# Designing an antibody against a Syntrophoarchaeum DUF4440 protein

The target is a DUF4440 domain-containing protein from Syntrophoarchaeum.

Target sequence (residues unprefixed): MGLSARETLERHAKAAIEGDMDTVLKDLTPEIAENIGPVAEALAKIKPTSFEIMEEVKEGDRYIFKYRYIGSEGDLKLKTTWELQGDQWKVVAAEPL

Starting Fv (heavy chain H: and light chain L:, each numbered sequentially): VH: EVQLVQSGAEVKKPGESLRISCKGSGYDLINDHAEWVRQMPGKGLEWMGDIILILDVITYSPSFQGHVTISADKSISTAYLQWSSLKASDTAMYYCARKNYTKGGYLIYWGQGTLVTVSS VL: DIVMTQTPLSLPVTPGEPASISCKSSQSLESPYFGQALLTWYLQKPGQSPQLLIYWASNRASGVPDRFSGSGSGTDFTLKISRVEAEDVGVYYCQNDNDLPYTFGQGTKLEIK

Computed backbone of the complex, before any changes:
Amino acid sequence: MGLSARETLERHAKAAIEGDMDTVLKDLTPEIAENIGPVAEALAKIKPTSFEIMEEVKEGDRYIFKYRYIGSEGDLKLKTTWELQGDQWKVVAAEPL
Amino acid sequence: EVQLVQSGAEVKKPGESLRISCKGSGYDLINDHAEWVRQMPGKGLEWMGDIILILDVITYSPSFQGHVTISADKSISTAYLQWSSLKASDTAMYYCARKNYTKGGYLIYWGQGTLVTVSS
Amino acid sequence: DIVMTQTPLSLPVTPGEPASISCKSSQSLESPYFGQALLTWYLQKPGQSPQLLIYWASNRASGVPDRFSGSGSGTDFTLKISRVEAEDVGVYYCQNDNDLPYTFGQGTKLEIK
Repeated sequence: MGLSARETLERHAKAAIEGDMDTVLKDLTPEIAENIGPVAEALAKIKPTSFEIMEEVKEGDRYIFKYRYIGSEGDLKLKTTWELQGDQWKVVAAEPL
Repeated sequence: EVQLVQSGAEVKKPGESLRISCKGSGYDLINDHAEWVRQMPGKGLEWMGDIILILDVITYSPSFQGHVTISADKSISTAYLQWSSLKASDTAMYYCARKNYTKGGYLIYWGQGTLVTVSS
Repeated sequence: DIVMTQTPLSLPVTPGEPASISCKSSQSLESPYFGQALLTWYLQKPGQSPQLLIYWASNRASGVPDRFSGSGSGTDFTLKISRVEAEDVGVYYCQNDNDLPYTFGQGTKLEIK
């Protein structure tokens, strides 16, 4: 029994807040992982303490989340698209809001 | 070939406005960010602030917050530094540095500098 | 603000001899997001823009001779030149890339004596 898409996002976001980038990277497809630099820099700047899921939409076999990291130096809002690949949900698209 | 080209030298009077530019080419700019660095005559390097181009995330050194504006036009890979009202103390060399995160490391390129002279 | 302290500020060196420059930060430069110490070394030769030497404390940039090396972690960093050459003259800067503001050290002027 695996995590739901929402549960995977929550684990992913908590890992990002904690700076656990090994866990964050495991949730990404290779293409997304190659382009994480700007987001990683923004997270390091805002120093997030929490996150908030703003929207969850299911489109076919995909889940689309809009969520934000909330930090002492600001917020970062993202839209990510998740697909189940094997028994693991993976980010297959990401963009800023 | 990677190229960072800054706009040309400027001679201005106190109170005038100015925008200088830094255009990048020859590398993957989507993961790019740009920083501005001041070097006053005979002095060291001072970090002014930066912008993460794709995210439009802008940060300023407290010493420059409210004194300059940093912006970019990512469609032409150009970062900007702007003053609404120049002071004589703004006389300096202004460098842009473009930084790009890659899987294997960190690429850093510097522009040639823009000399700004502010005198009455 | 993170204070970056370089020593020495002036470094006269005989050609062929080693040189060592210290950079100390007031706070740790270790980043959990990048798994690296985000300390960068630059050389500004007379009349030129700065150029990258070392990134992430110890990684030599492409085209930089192997006589340059960086080391250190946490708050204490060192740039070493194993055998100084005439073209190494200029001002060396360290920069904090970890926490805002991304301050530079004061610079170390290396000269041939």

All structures and outcomes here come from computation rather than experiment.

## Candidate 1

True or false: H:D50S + L:Y33P + L:D99F + L:Y102I is predicted to cost binding.

Result: True, by a lot. No reliable pose emerges. In the starting template, H:Asp50 and L:Asp99 form salt bridges with Lys45 and Lys47, while L:Tyr33 hydrogen-bonds to the Ala16 backbone and rests against Gly19, Met21, Leu43 and Ala44. Any of these losses could matter.

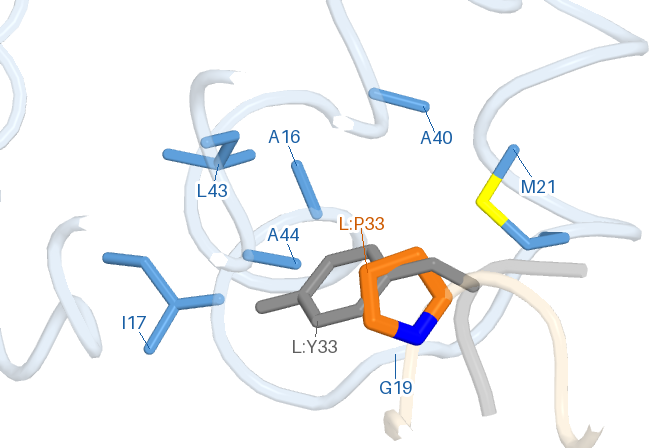
L:Y33P near Ala16, Met21 and Leu43, with the old side chain gray, the new one orange and target residues blue. Dashes in these pictures mark polar contacts in a single prediction; the description keeps to bonds found in a majority of the models.

## Candidate 2

What does H:N31H + H:I52R + H:Y101N + L:L100N do to predicted affinity?

Result: It falls sharply, and the model cannot place the antibody with confidence. H:Ile52 lay against Pro38, Glu41 and Ala42, where a long, charged arginine may fit poorly. H:Tyr101 also gives up the ring that covered Gly37.

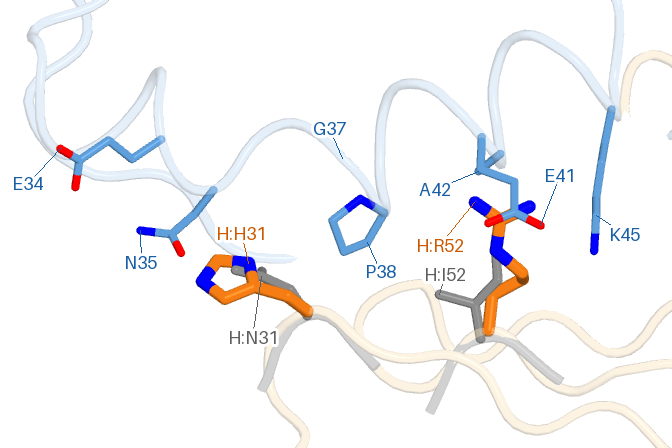
H:I52R and H:N31H near Asn35, Pro38 and Ala42, laid onto the template's pose.

## Candidate 3

Is H:I30T + H:H33F + H:L107Q + L:P32S predicted to improve on the template?

Result: No, it is roughly equal, so the template stays. H:Phe33 loses the histidine's hydrogen bond to Glu41, but L:Tyr102 gains one, perhaps compensating. L:Ser32 only grazes Gly19, and the other mutations lie at or beyond the interface's edge.

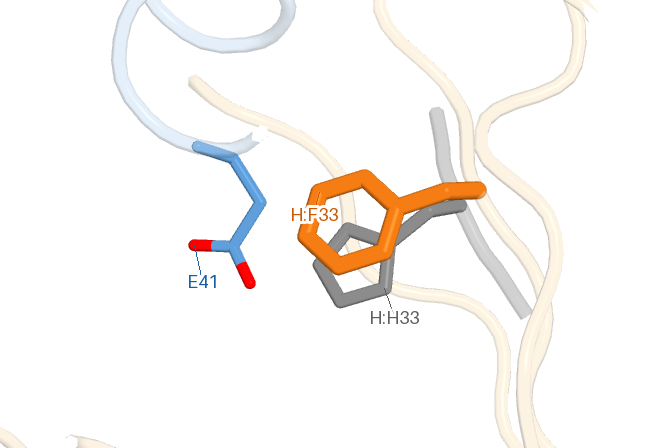
H:H33F beside Glu41.

## Candidate 4

True or false: H:N31D + H:D50E + H:Y101F + L:P32D should weaken modelled binding.

Result: True, severely. The antibody adopts a different pose. H:Glu50 sits near the like-charged Glu34 instead of pairing with Lys45, H:Asp31 leaves Asn35 and Pro38, and H:Phe101 lacks the hydroxyl to hydrogen-bond with Glu41. Extra negative charge may suit this glutamate-bearing helix poorly.

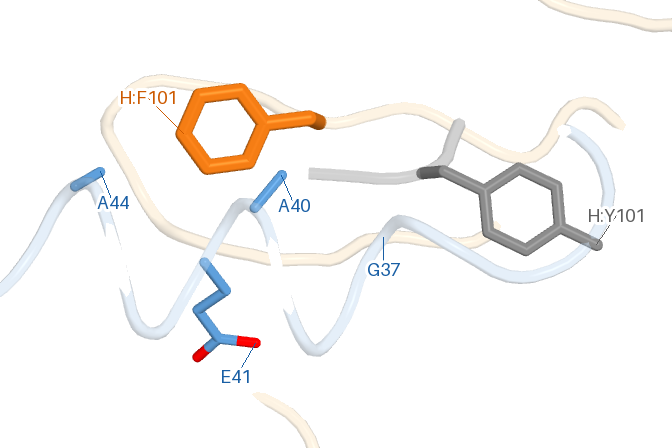
H:Y101F near Gly37 and Glu41, with the old binder laid onto the new pose.

## Candidate 5

How does predicted affinity respond to H:N31Q + H:H33Y + H:D50Q + L:Y33V?

Result: It drops steeply, with no dependable pose. Glutamine cannot form H:Asp50's salt bridge, and valine is probably too short to span L:Tyr33's site between Ala16 and Ala44.

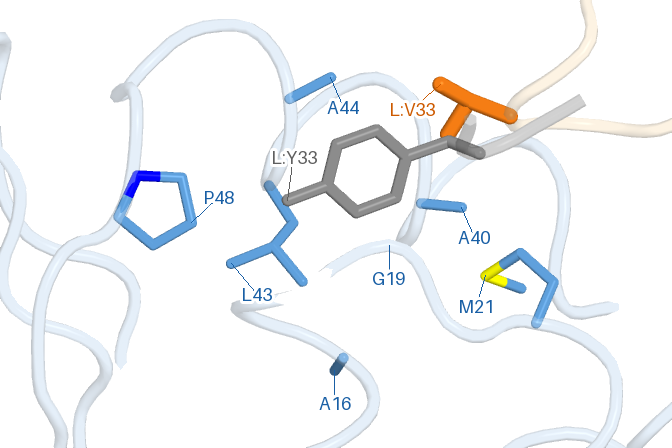
L:Y33V near Ala16, Met21 and Ala44.

## Candidate 6

Is H:H33I + L:Y33W + L:F34L + L:Y102Q expected to beat the template?

Result: Yes, and it becomes the template. L:Trp33 keeps the Ala16 backbone hydrogen bond, and its larger ring trades Met21 for Lys47 and Pro48. L:Leu34 adds Ala44 to its contacts with Ala40 and Glu41, and L:Asn98 gains a backbone hydrogen bond to Lys47.

H:Ile33 touches Glu41 without hydrogen bonding, and L:Gln102 largely withdraws from Lys45. Better hydrophobic fit around Ala44 may explain the gain, though no mutation is tested alone.

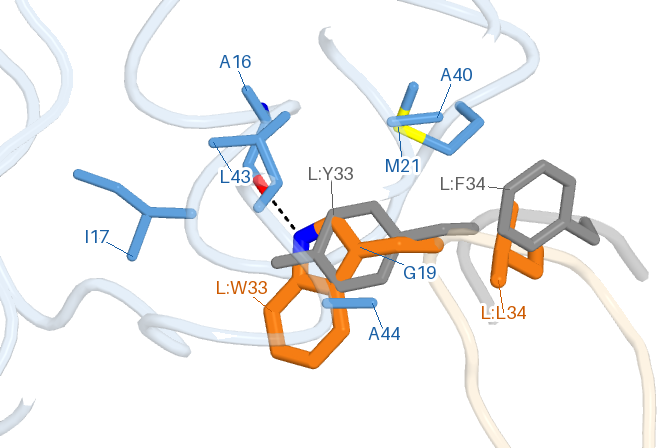
L:Y33W and L:F34L near Ala16, Ala40, Leu43 and Ala44.

## Candidate 7

True or false: H:L55A + L:L34F + L:N98D + L:D99Y is predicted to lose binding.

Result: True, heavily. The pose shifts. Alanine cannot match H:Leu55's reach across Pro38, Leu76 and Pro96, and L:Asp98 and L:Tyr99 both lose hold of Lys47. L:Phe34 moves to Gly37, while L:Trp33 slips off Ala16 and Ala44.

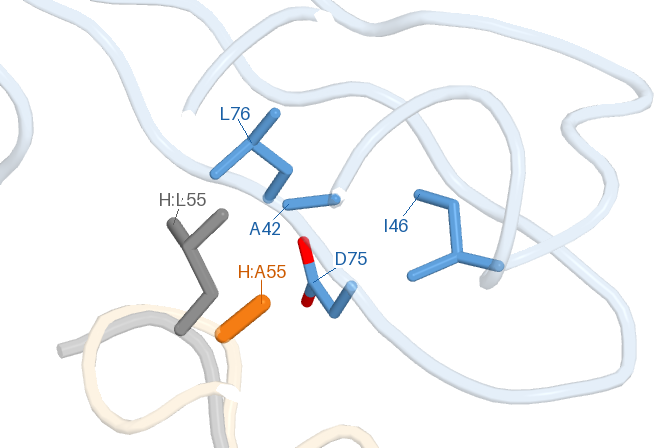
H:L55A near Ala42 and Leu76, with the old binder laid onto the new pose.

## Candidate 8

What does H:D50S + H:Y106F + L:L34Y + L:D99Y do to computed affinity?

Result: It lowers it greatly, leaving no trustworthy pose. The acids that paired with Lys45 and Lys47 are gone, as is the H:Tyr106 hydroxyl, a partner for Glu41 in this template. L:Tyr34 may also crowd the helix.

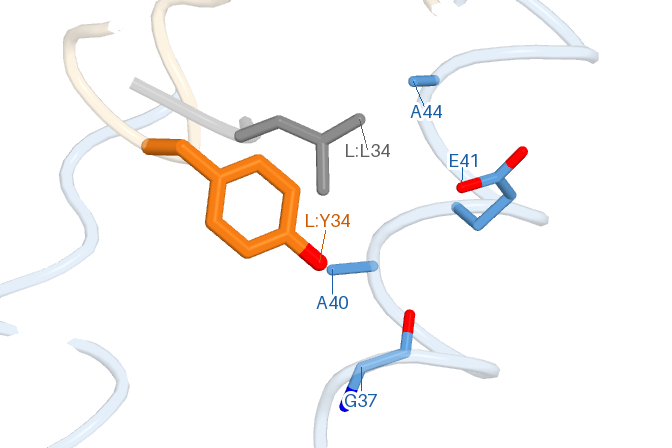
L:L34Y near Ala40, Glu41 and Ala44.

## Candidate 9

Would H:I33T + H:Y101F + L:L34K + L:D99T be a predicted improvement?

Result: No, a step backward. L:Lys34 makes a salt bridge with Glu41 but leaves Ala40, which H:Phe101 now touches. H:Thr33 scarcely reaches Glu41, and L:Thr99 loses Lys47. The new charge pair apparently cannot offset the losses.

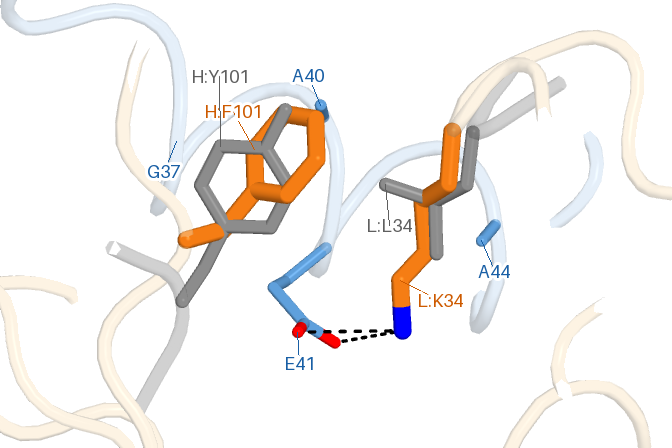
L:L34K and H:Y101F near Gly37, Ala40 and Glu41.

## Candidate 10

True or false: H:L53P + L:E30Y + L:P32I + L:Q102Y would cost predicted binding.

Result: False; it gains binding and takes over as the template. The contacts explain little. H:Pro53 and L:Tyr30 have no consistent target partner, L:Ile32 meets Gly19 as proline did, and the restored L:Tyr102 only brushes Lys45. Elsewhere, H:Leu55 gains Val39 and L:Leu100 regains Lys45, while other contacts fade. The loops may simply settle better.

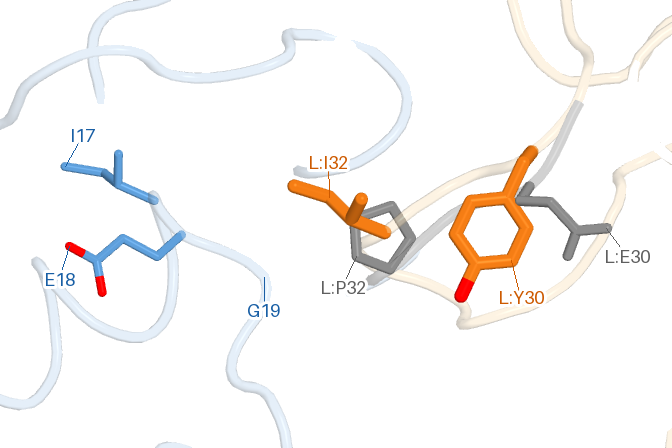
L:P32I and L:E30Y near Ile17, Glu18 and Gly19.

## Candidate 11

What happens to predicted affinity with H:D50N + L:S31D + L:N98T + L:D99E?

Result: It plunges, and no convincing pose is found. H:Asn50 keeps aspartate's size without its charge, hinting that pairing with Lys45 matters despite the nearby Glu41. The mutations at L:98 and L:99 could also disturb the hold on Lys47.

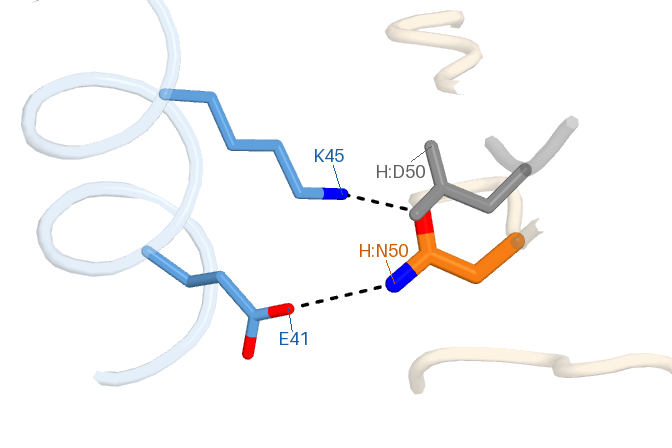
H:D50N near Glu41 and Lys45.

## Candidate 12

Does H:D50L + H:I52F + H:L55N + L:W33F come out ahead in the predictions?

Result: No, far behind, with the pose uncertain. L:Phe33 has no donor to replace tryptophan's hydrogen bond to Ala16, and H:Leu50 cannot neutralize Lys45. H:Asn55 puts a polar group where leucine met Pro38, Val39 and Leu76.

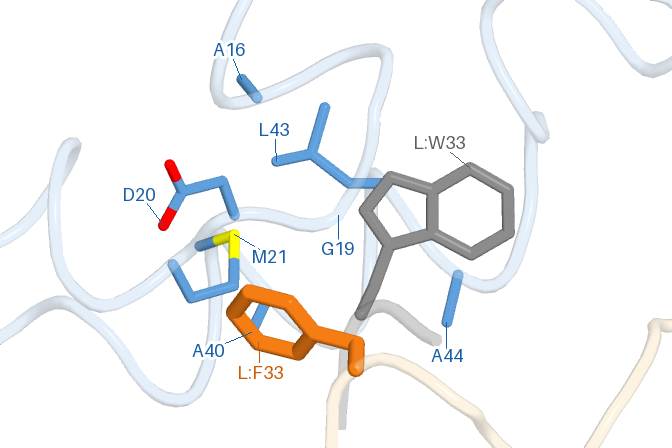
L:W33F near Ala16, Leu43 and Ala44, laid onto the template's pose.

## Candidate 13

True or false: H:Y101N + L:S31H + L:L34R + L:Y102F is expected to weaken binding.

Result: True, greatly. L:Arg34 forms a salt bridge with Glu41 but abandons Ala40 and Ala44. H:Asn101 loses tyrosine's contact with Gly37 and hydrogen bond to Glu41. L:His31 gains Ala44 and L:Phe102 gains Lys45, but these seem poor substitutes.

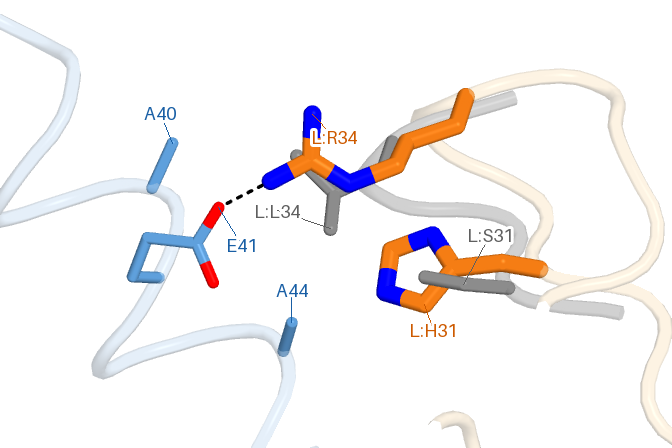
L:L34R and L:S31H near Ala40, Glu41 and Ala44.

## Candidate 14

What does H:N31M + H:V57F + L:S31M + L:W33Y do to modelled affinity?

Result: It lowers it, although H:Met31 gains Asn35, H:Phe57 settles against Ala42, Lys45 and Ile46, and L:Met31 reaches Ala44. L:Tyr33 keeps the Ala16 hydrogen bond but loses Lys47 and Pro48, while L:Leu34 leaves both alanines and L:Asn98 releases Lys47. Those light-chain losses may outweigh the additions.

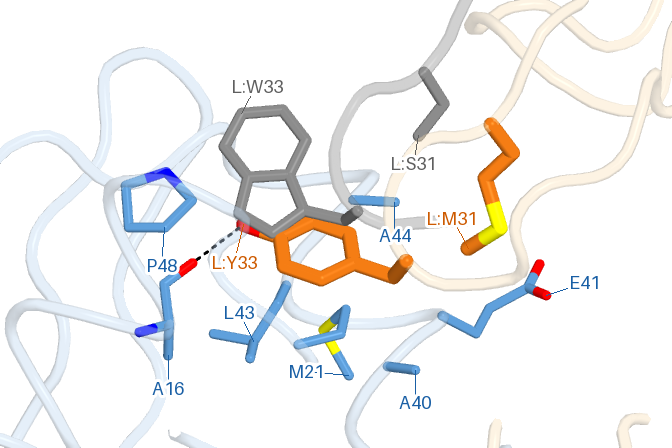
L:W33Y and L:S31M near Ala16, Met21, Ala44 and Pro48.

## Candidate 15

Is H:D50Y + L:I32S + L:L34E + L:N98G predicted to outdo the template?

Result: No, it is much worse and has no credible pose. L:Glu34 brings negative charge to a site beside Ala40, Ala44 and the acidic Glu41, a likely mismatch. The H:Asp50 salt bridge is removed too.

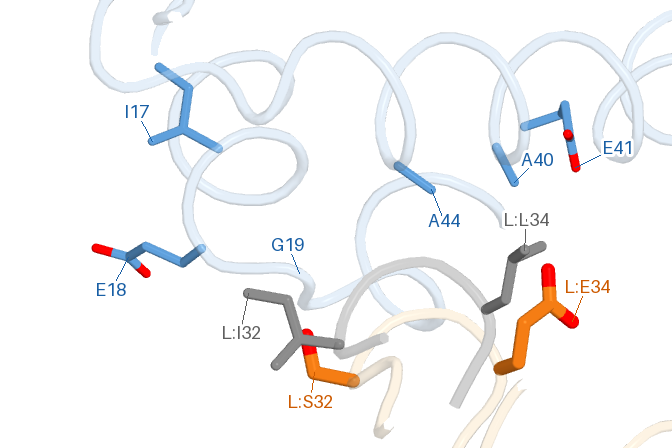
L:L34E and L:I32S near Gly19, Ala40 and Glu41, laid onto the template's pose.

## Candidate 16

True or false: H:D50Y + H:D56R + H:Y101Q + L:Y102E reduces predicted binding.

Result: True, binding weakens. H:Gln101 makes only glancing contact with Gly37 and Glu41, while H:Arg56 hydrogen-bonds to the Leu97 backbone. H:Tyr50 leans on Lys45, whose salt bridge passes to L:Glu102. That substitute acid may explain why this loss is milder than those of other H:50 variants.

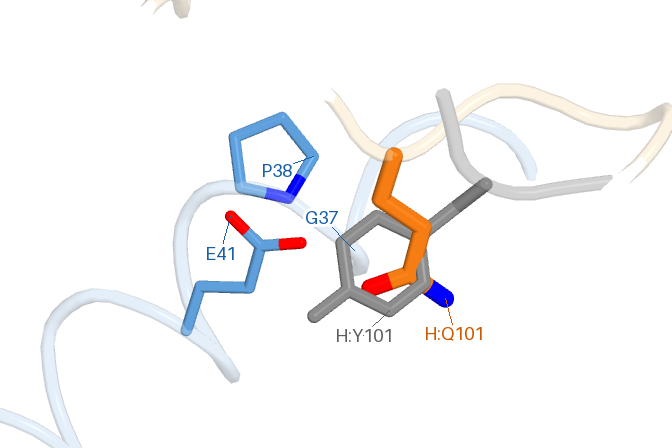
H:Y101Q near Gly37, Pro38 and Glu41.

## Candidate 17

What does H:L29I + H:I54L + H:T102G + L:D99N do to predicted affinity?

Result: It raises it, making this the template. H:Leu54 keeps Pro38 and adds Asn35. H:Ile29 and H:Gly102 make no lasting target contact, though they could influence loop shape. L:Asn99 gives up the Lys47 salt bridge, so that pair appears dispensable here, perhaps because L:Asn98 still hydrogen-bonds to the lysine.

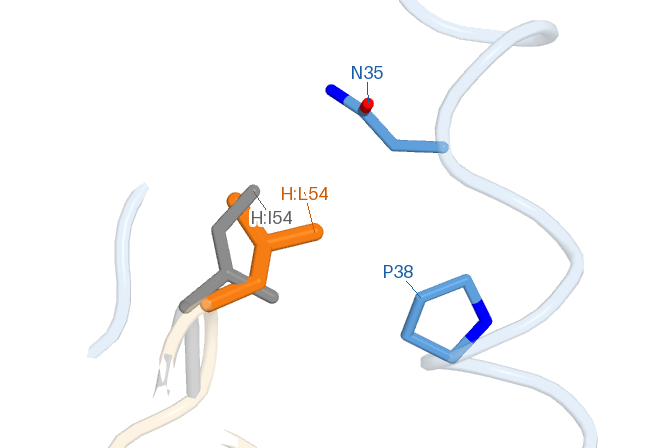
H:I54L near Asn35 and Pro38.

## What this target wants

Candidate 17 is the best design overall, with a confidently modelled interface and predicted binding far better than the start. It carries H:L29I + H:H33I + H:L53P + H:I54L + H:T102G + L:E30Y + L:P32I + L:Y33W + L:F34L + L:D99N.

Final sequence: VH: EVQLVQSGAEVKKPGESLRISCKGSGYDIINDIAEWVRQMPGKGLEWMGDIIPLLDVITYSPSFQGHVTISADKSISTAYLQWSSLKASDTAMYYCARKNYGKGGYLIYWGQGTLVTVSS VL: DIVMTQTPLSLPVTPGEPASISCKSSQSLYSIWLGQALLTWYLQKPGQSPQLLIYWASNRASGVPDRFSGSGSGTDFTLKISRVEAEDVGVYYCQNDNNLPYTFGQGTKLEIK

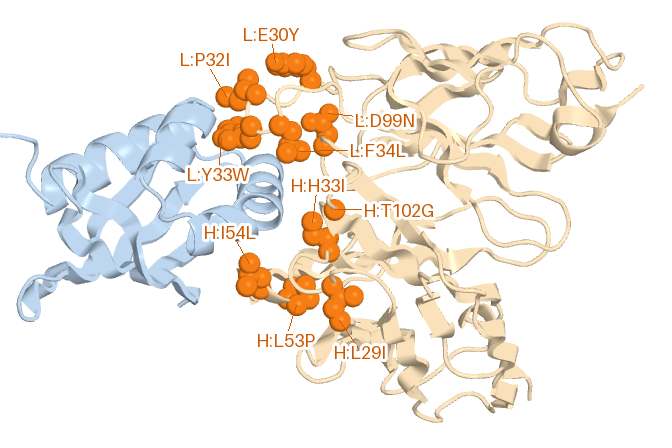
The final complex, with the target pale blue, the binder pale orange and side chains that differ from the start as orange spheres.

Because mutations always come in groups, each position's preference is an inference.

The predictions favor hydrophobic coverage of the helix running through Gly37 to Lys45. On the light chain, that means tryptophan at L:33, spanning Leu43, Ala44 and Pro48 while hydrogen-bonding to the Ala16 backbone, and leucine at L:34 against Ala40 and Ala44. On the heavy chain, aliphatic residues at H:52, H:54 and H:55 cover Ala42, Pro38, Val39 and the neighboring Leu76.

They also favor well-placed polar partners: H:Asp50 and H:Thr59 for Lys45, L:Asn98 for Lys47, and H:Tyr101, whose ring covers Gly37 while its hydroxyl meets Glu41. L:99 need not be charged.

The predictions argue against replacing H:Asp50 or H:Tyr101, shrinking L:33 or H:55, and putting charged or aromatic side chains in place of L:Leu34, even when the swap offers a new salt bridge.